# Reshaping a minibinder against a nucleotidyltransferase

We start with a 72-residue minibinder that lays its second helix across a nucleotidyltransferase from an Omnitrophica bacterium. Every structure and outcome here is a computed prediction, and experiments could tell a different story.

The target: MVKKAEEVDSLIKSFAEELKKEIPVQKIYLFGSYATGNPEPGSDIDLIVVSSFFAKGRHISHMQYLFRKASKISTLIEPIPATPSEVKNPDKRVFIGQIIKTAKSYNFALK

The starting binder: DPDEAADAKITLNTDLPTDRLYVIRRVRRAARRKGSLAAARRRFRRMTRRASPAARRELRSLFRSLFGVDVD

Here is the predicted structure of the unmutated complex.
Amino acid sequence: MVKKAEEVDSLIKSFAEELKKEIPVQKIYLFGSYATGNPEPGSDIDLIVVSSFFAKGRHISHMQYLFRKASKISTLIEPIPATPSEVKNPDKRVFIGQIIKTAKSYNFALK
Amino acid sequence: DPDEAADAKITLNTDLPTDRLYVIRRVRRAARRKGSLAAARRRFRRMTRRASPAARRELRSLFRSLFGVDVD
Repeated sequence: MVKKAEEVDSLIKSFAEELKKEIPVQKIYLFGSYATGNPEPGSDIDLIVVSSFFAKGRHISHMQYLFRKASKISTLIEPIPATPSEVKNPDKRVFIGQIIKTAKSYNFALK
Repeated sequence: DPDEAADAKITLNTDLPTDRLYVIRRVRRAARRKGSLAAARRRFRRMTRRASPAARRELRSLFRSLFGVDVD
């Protein structure tokens, strides 16, 4: 079944709360079919997770970490790690710069 | 497939780590949706066809990290 927007928002917020137990979460971007309004049954919840924690270490390790945390919430969540600097003024010719223009953002106060 | 249509609209620079992660994420999705490592290998070959030799080495390493086997 296609998930309703409020259900997707709830899953994203739950995922962010799980992450915040261990790392700061500055922002999450929703992109893909749920962001553009064309989801189908089985569509993934495509997320970019923005955290300063990802500034050090290997990108693949950060992505695997995010997959482990996402699996506790929903197997439809497909996260990609990013740093604040990577999203601040992204090059429009690379992945992040291309999708941020139409992404839905979820902002999290650091506390 | 809306994911393939979306992929076709994105210009990737696989010399950048974040763009390589996008590729490997799509490859993982192919394996998961088809239940098949063969599907993941086909997606990998298609998405990495124009990658530089250095980027391809990194992408093969990412595939190995994700699936526990070499792509070839």

At one end of that helix, binder Leu21 and Tyr22 meet hydrophobic target residues, including Met63 and Phe95. Farther along, a row of binder arginines faces the target's acidic Asp44, Asp46 and Glu78. The preceding loop and the first and fourth helices add contacts around the edges.

## Arg25 to Met

We first change Arg25 to Met, in the second helix, and the design is predicted to bind far better. The arginine forms salt bridges with target Asp46 and Glu78 and a hydrogen bond to the Glu78 backbone. Methionine gives these up but still rests against Glu78 and Ile80. Nearby, binder Tyr22 gains target Ile80, while Leu21 loses Ile60. This spot may favor nonpolar packing because burying a charge is costly. We keep Met25.

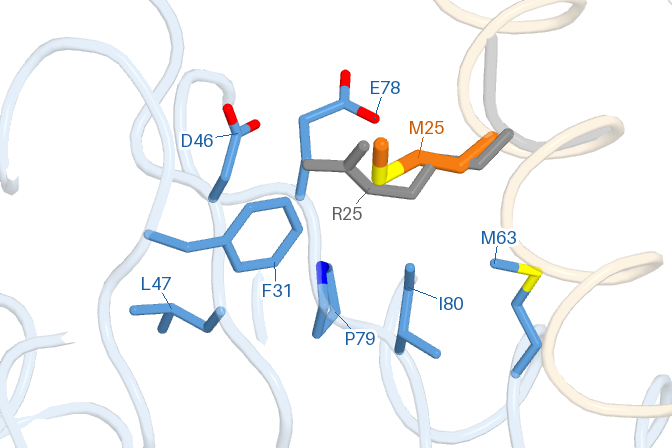
Arg25 to Met, with the old side chain gray, the new one orange, and target residues including Asp46, Glu78 and Ile80 blue. In every panel, a dashed line is a polar contact in that particular model; the description keeps to bonds found in a majority of the models.

## Asn13 to Phe

Changing Asn13 to Phe, in the loop, scores far below the best design so far. Asparagine only grazes target Val94, and the variant cannot be placed reliably, so the contacts leave this loss unexplained.

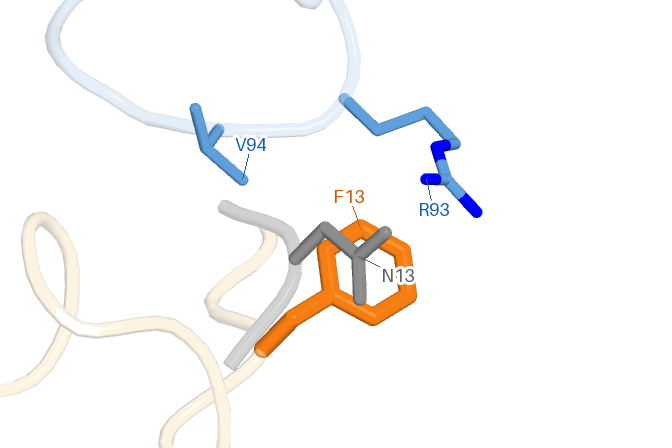
Asn13 to Phe, beside target Arg93 and Val94.

## Arg29 to His

With Arg29 to His, the modelled interaction gets weaker. Arginine bridges from the second helix to target Asp44 and Asp46, whereas the shorter, mostly neutral histidine touches and hydrogen-bonds only Asp44. Binder Arg32 and Arg33 also lose their bridges to Asp44. The lost charge pairing probably outweighs the contacts gained elsewhere.

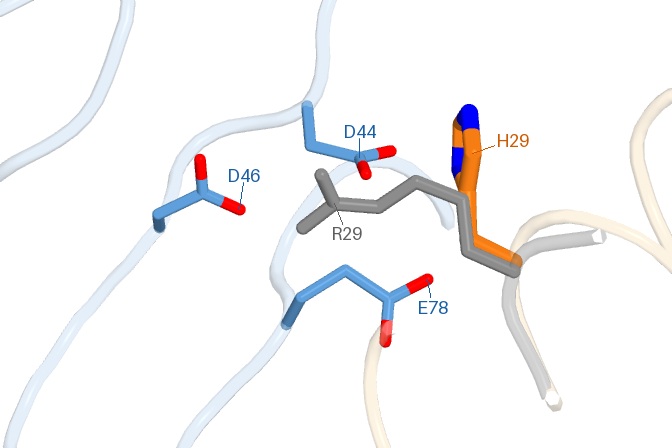
Arg29 to His, with target Asp44, Asp46 and Glu78.

## Pro17 to Phe and Met25 to Pro

This step pairs Pro17 to Phe with Met25 to Pro, and the result is expected to be a much weaker binder. Beforehand, Pro17 touches target His59, and Met25 touches Glu78 and Ile80. Afterward, no dependable binding arrangement emerges. Proline in mid-helix disrupts backbone hydrogen bonding, a plausible cause, but we cannot separate the mutations.

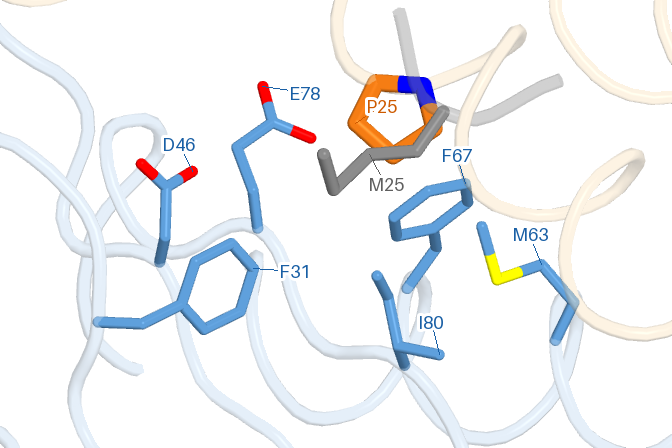
Met25 to Pro, near target Met63, Glu78 and Ile80.

## Thr11 to Tyr and Pro17 to His

Together, Thr11 to Tyr and Pro17 to His leave predicted binding about the same. In the loop, Tyr11 preserves the backbone hydrogen bond to target Gln98 and adds packing there. His17 stays against target His59 and adds a hydrogen bond to Glu86. Extra contacts bring no evident benefit here, and neither mutation is kept.

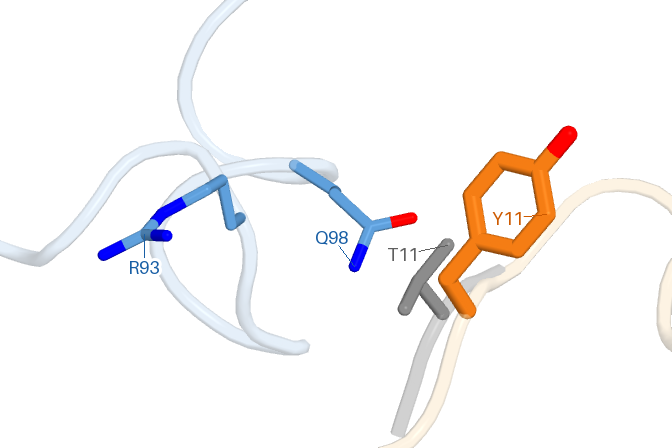
Thr11 to Tyr, alongside target Arg93 and Gln98.

## Leu21 to Trp and Ser65 to Arg

Combining Leu21 to Trp with Ser65 to Arg is expected to hurt. Tryptophan retains leucine's contacts with target His59, Met63 and Pro81 and adds Ile60 and Ile80. In the fourth helix, position 65 trades a backbone hydrogen bond with target Gln64 for contact with Ile60. Either crowding by the large ring or the lost bond could be responsible.

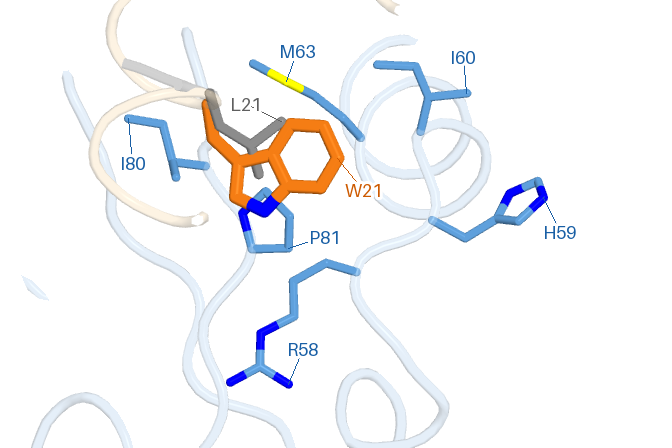
Leu21 to Trp, among target His59, Ile60, Met63, Ile80 and Pro81.

## Tyr22 to Arg

Next is Tyr22 to Arg, which is predicted to bind far worse. Tyrosine sits against target Phe31, Ile80 and Phe95, and with arginine the binder's placement becomes uncertain. A charged group is presumably a poor substitute for an aromatic ring in such hydrophobic surroundings.

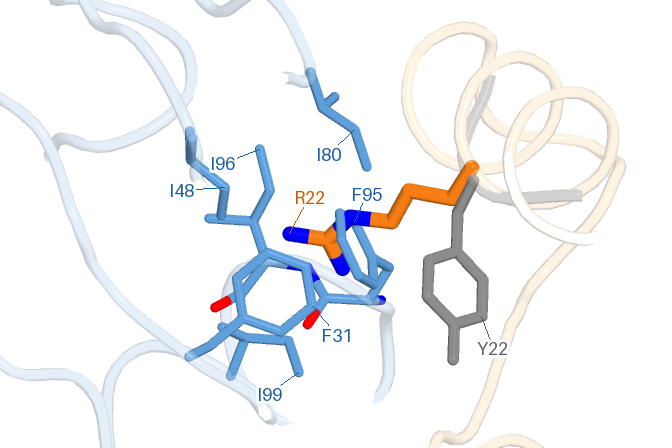
Tyr22 to Arg, with the variant laid onto the earlier pose near target Phe31, Ile80 and Phe95.

## Asp3 to Leu and Tyr22 to Phe

The modelled interaction gets much weaker with Asp3 to Leu plus Tyr22 to Phe. Leu3, in the first helix, removes a negative charge near target Asp44 and Asp46 and just brushes Ser33. Phe22 holds target Phe95 but loses Phe31 and Ile80, while binder Arg26 gains a bridge to Asp46. Tyrosine's hydroxyl may help position the ring, though this pair does not isolate it.

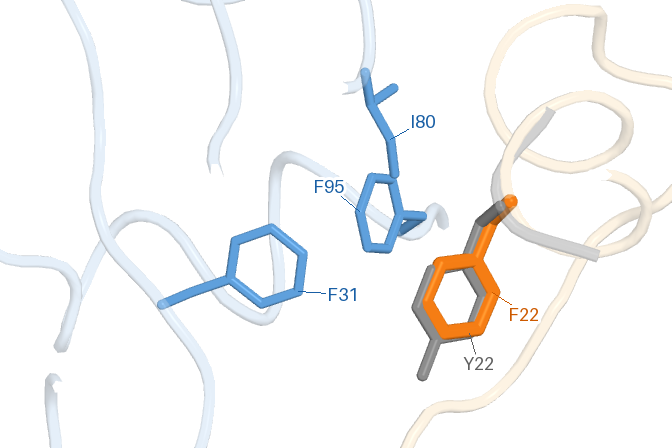
Tyr22 to Phe, facing target Phe31, Ile80 and Phe95.

## Tyr22 to Trp

Changing Tyr22 to Trp scores below the best design so far. Tryptophan meets the same target residues, Phe31, Ile80 and Phe95, and binder Arg26 and Arg29 even gain salt bridges. The contacts do not explain the drop; perhaps the larger ring fits less comfortably.

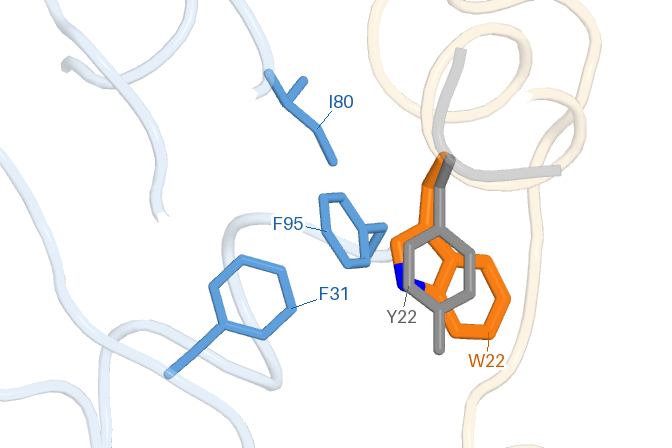
Tyr22 to Trp, with target Phe31, Ile80 and Phe95.

## Leu16 to Tyr

Now we change Leu16 to Tyr, and the design is expected to be a stronger binder. From the loop just before the second helix, both side chains lean on target Val94. With the partner unchanged, one possibility is that the flat ring covers it more effectively. Tyr16 goes forward with Met25.

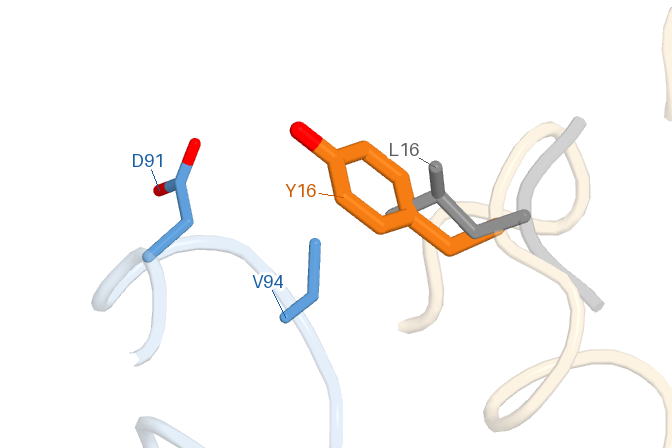
Leu16 to Tyr, near target Asp91 and Val94.

## Ile24 to Met

Ile24 to Met, in the second helix, scores about level with the best design so far. Isoleucine skims target Ile60 and Met63, and methionine skims only Met63. Neither engages much, which fits the result, and we stay with isoleucine at this step.

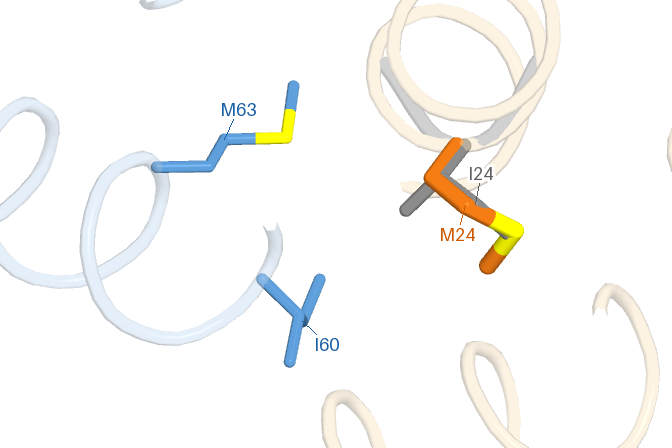
Ile24 to Met, beside target Ile60 and Met63.

## Asp19 to Val

The mutation Asp19 to Val is expected to hurt badly. Early in the second helix, aspartate touches target Val94 and Phe95 and hydrogen-bonds to the Phe95 backbone. Valine's side chain cannot make that bond and retains only the packing against Phe95. Binder Leu21 also loses target Ile80, and Ser65 its bond with Gln64, although Arg26 gains a salt bridge. Aspartate likely helps hold the helix in register.

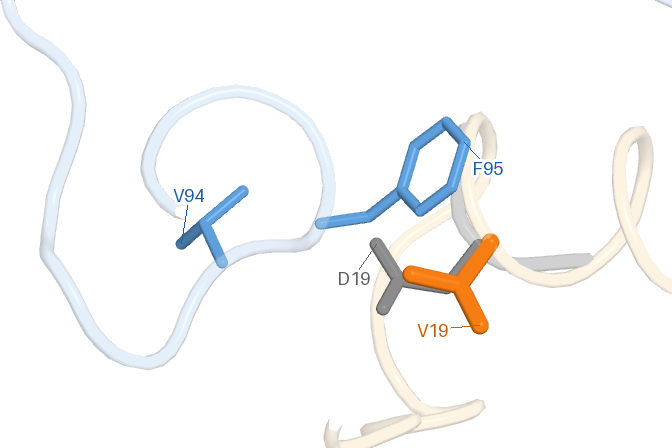
Asp19 to Val, next to target Val94 and Phe95.

## Leu66 to Gln

Predicted binding is essentially unchanged by Leu66 to Gln, in the fourth helix. Leucine lightly touches target Gln64, and glutamine is similarly peripheral to Ile60 and Gln64. Among other shifts, binder Arg29 gains a bridge to target Glu78 as Arg28 loses one, which may balance out. Leu66 stays.

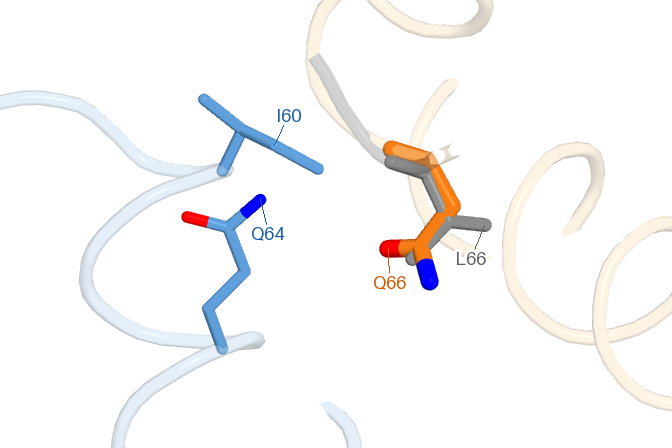
Leu66 to Gln, with target Ile60 and Gln64.

## Ile10 to Phe and Leu21 to Val

With Ile10 to Phe and Leu21 to Val, the design is predicted to bind much worse. In the loop, Phe10 keeps target Phe95 and Ile99 and adds Gln98. Val21 keeps His59 and Met63 but no longer reaches target Ile80 or Pro81. Valine may leave this patch underfilled, although the bulkier Phe10 could also contribute.

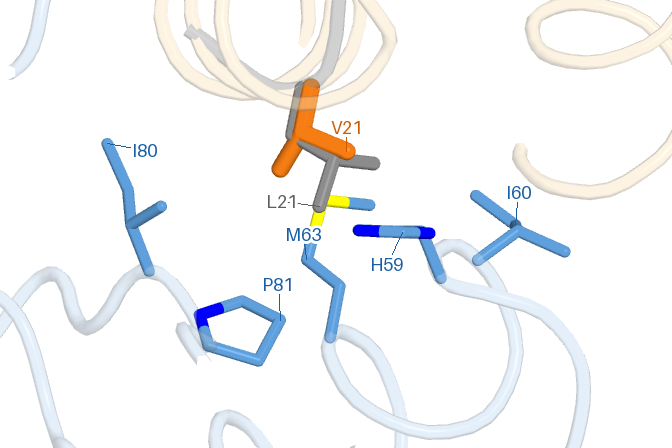
Leu21 to Val, near target His59, Met63, Ile80 and Pro81.

## Asp3 to Lys

Reversing a charge with Asp3 to Lys leaves the modelled interaction about as strong as before. Aspartate lies near the like charges of target Asp44 and Asp46, while lysine finds no lasting partner. That apparent repulsion seems to cost little, and Asp3 remains.

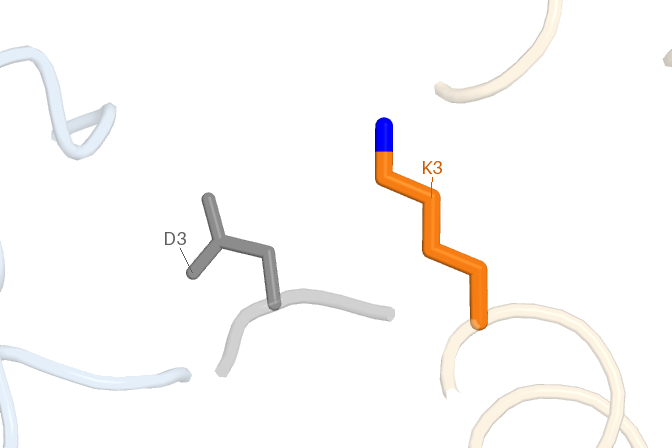
Asp3 to Lys, with the old binder laid onto the new pose and no target residue close enough to draw.

## Ile24 to Met and Leu62 to Asp

Making Ile24 to Met together with Leu62 to Asp scores above the best design so far. Asp62, in the fourth helix, preserves leucine's contact with target Ile60 and adds a salt bridge to Arg58. Met24 now settles against Ile60, as does binder Leu21, and Arg29 gains a bridge to target Glu78. Since Met24 alone makes little difference, the gain probably comes from Asp62 or from the combination. We keep both.

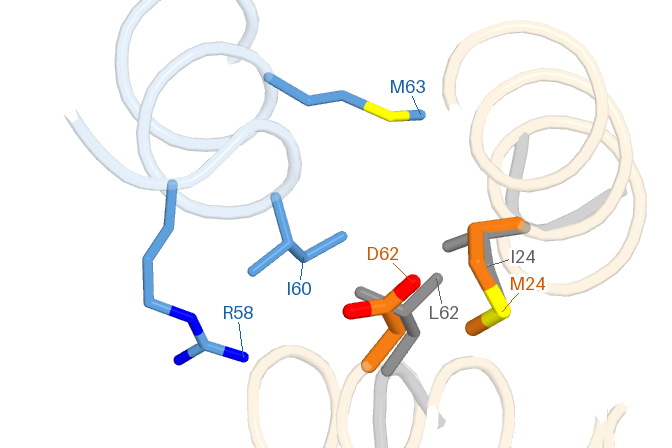
Leu62 to Asp and Ile24 to Met, with target Arg58, Ile60 and Met63.

## Lys9 to Phe

Lys9 to Phe, in the first helix, is expected to neither help nor hurt appreciably. Both side chains make only glancing contact with target Gln98, so their different chemistry probably has little to act on. We retain lysine.

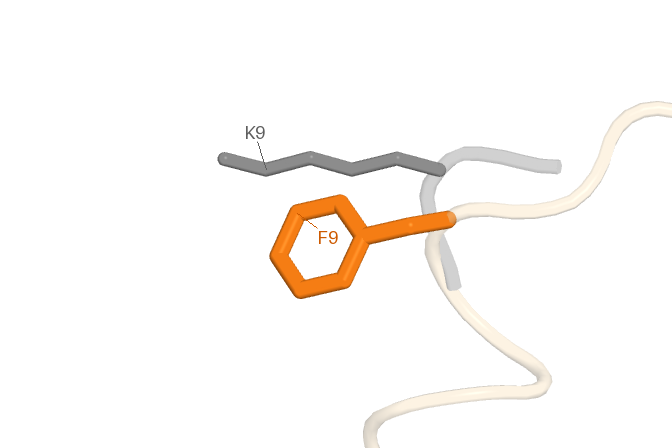
Lys9 to Phe, with no target residue near enough to show.

## Met25 to Leu

After Met25 to Leu, the design is predicted to bind about equally well. Both side chains nestle against target Met63, Glu78 and Ile80, suggesting that medium-sized nonpolar bulk matters more than methionine's sulfur. Met25 stays.

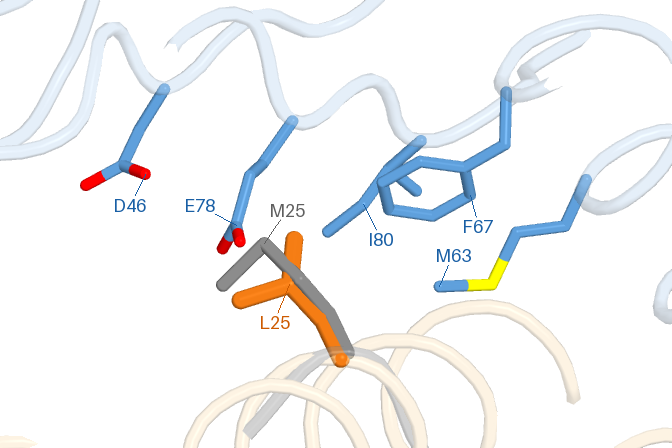
Met25 to Leu, among target Met63, Glu78 and Ile80.

## The design with Tyr16, Met24, Met25 and Asp62

The best design overall carries Leu16 to Tyr, Ile24 to Met, Arg25 to Met and Leu62 to Asp. It is predicted to bind far better than the start, with a confidently modelled interface.

Its sequence: DPDEAADAKITLNTDYPTDRLYVMMRVRRAARRKGSLAAARRRFRRMTRRASPAARRELRSDFRSLFGVDVD

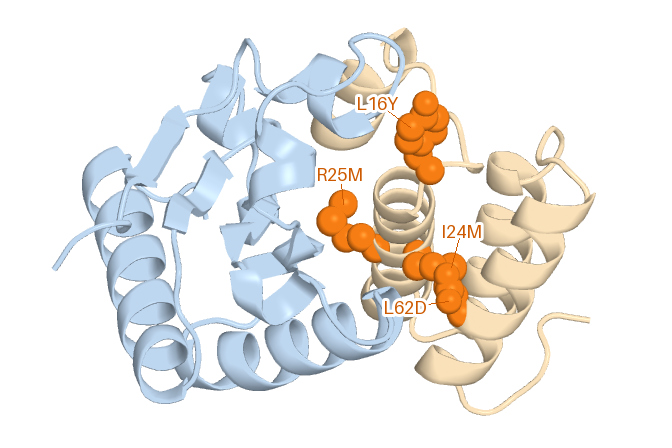
The whole final complex, with the target pale blue, the binder pale orange, and side chains that differ from the start as orange spheres.

So what does this target want? The predictions favor a second helix with a well-fitted hydrophobic center: leucine at binder position 21, tyrosine at 22 against target Phe31, Ile80 and Phe95, and methionine or leucine at 25. Just before that helix, they prefer Tyr16 to leucine against target Val94.

Around this center, they favor specific polar partners. Binder Asp19 bonds to the target's Phe95 backbone, and arginines at 28, 29, 32 and 33 meet the acidic patch of Asp44, Asp46 and Glu78. Binder Asp62, in company with Met24, pairs with target Arg58. The substitutions tried alone at binder positions 3, 9 and 66 offer little.

The predictions argue against arginine at 22 or 25, tryptophan at 22, valine at 19, histidine at 29 and phenylalanine at 13. More tentatively, because those mutations come in pairs, they also discourage proline at 25, phenylalanine at 22, and a side chain larger or smaller than leucine at 21.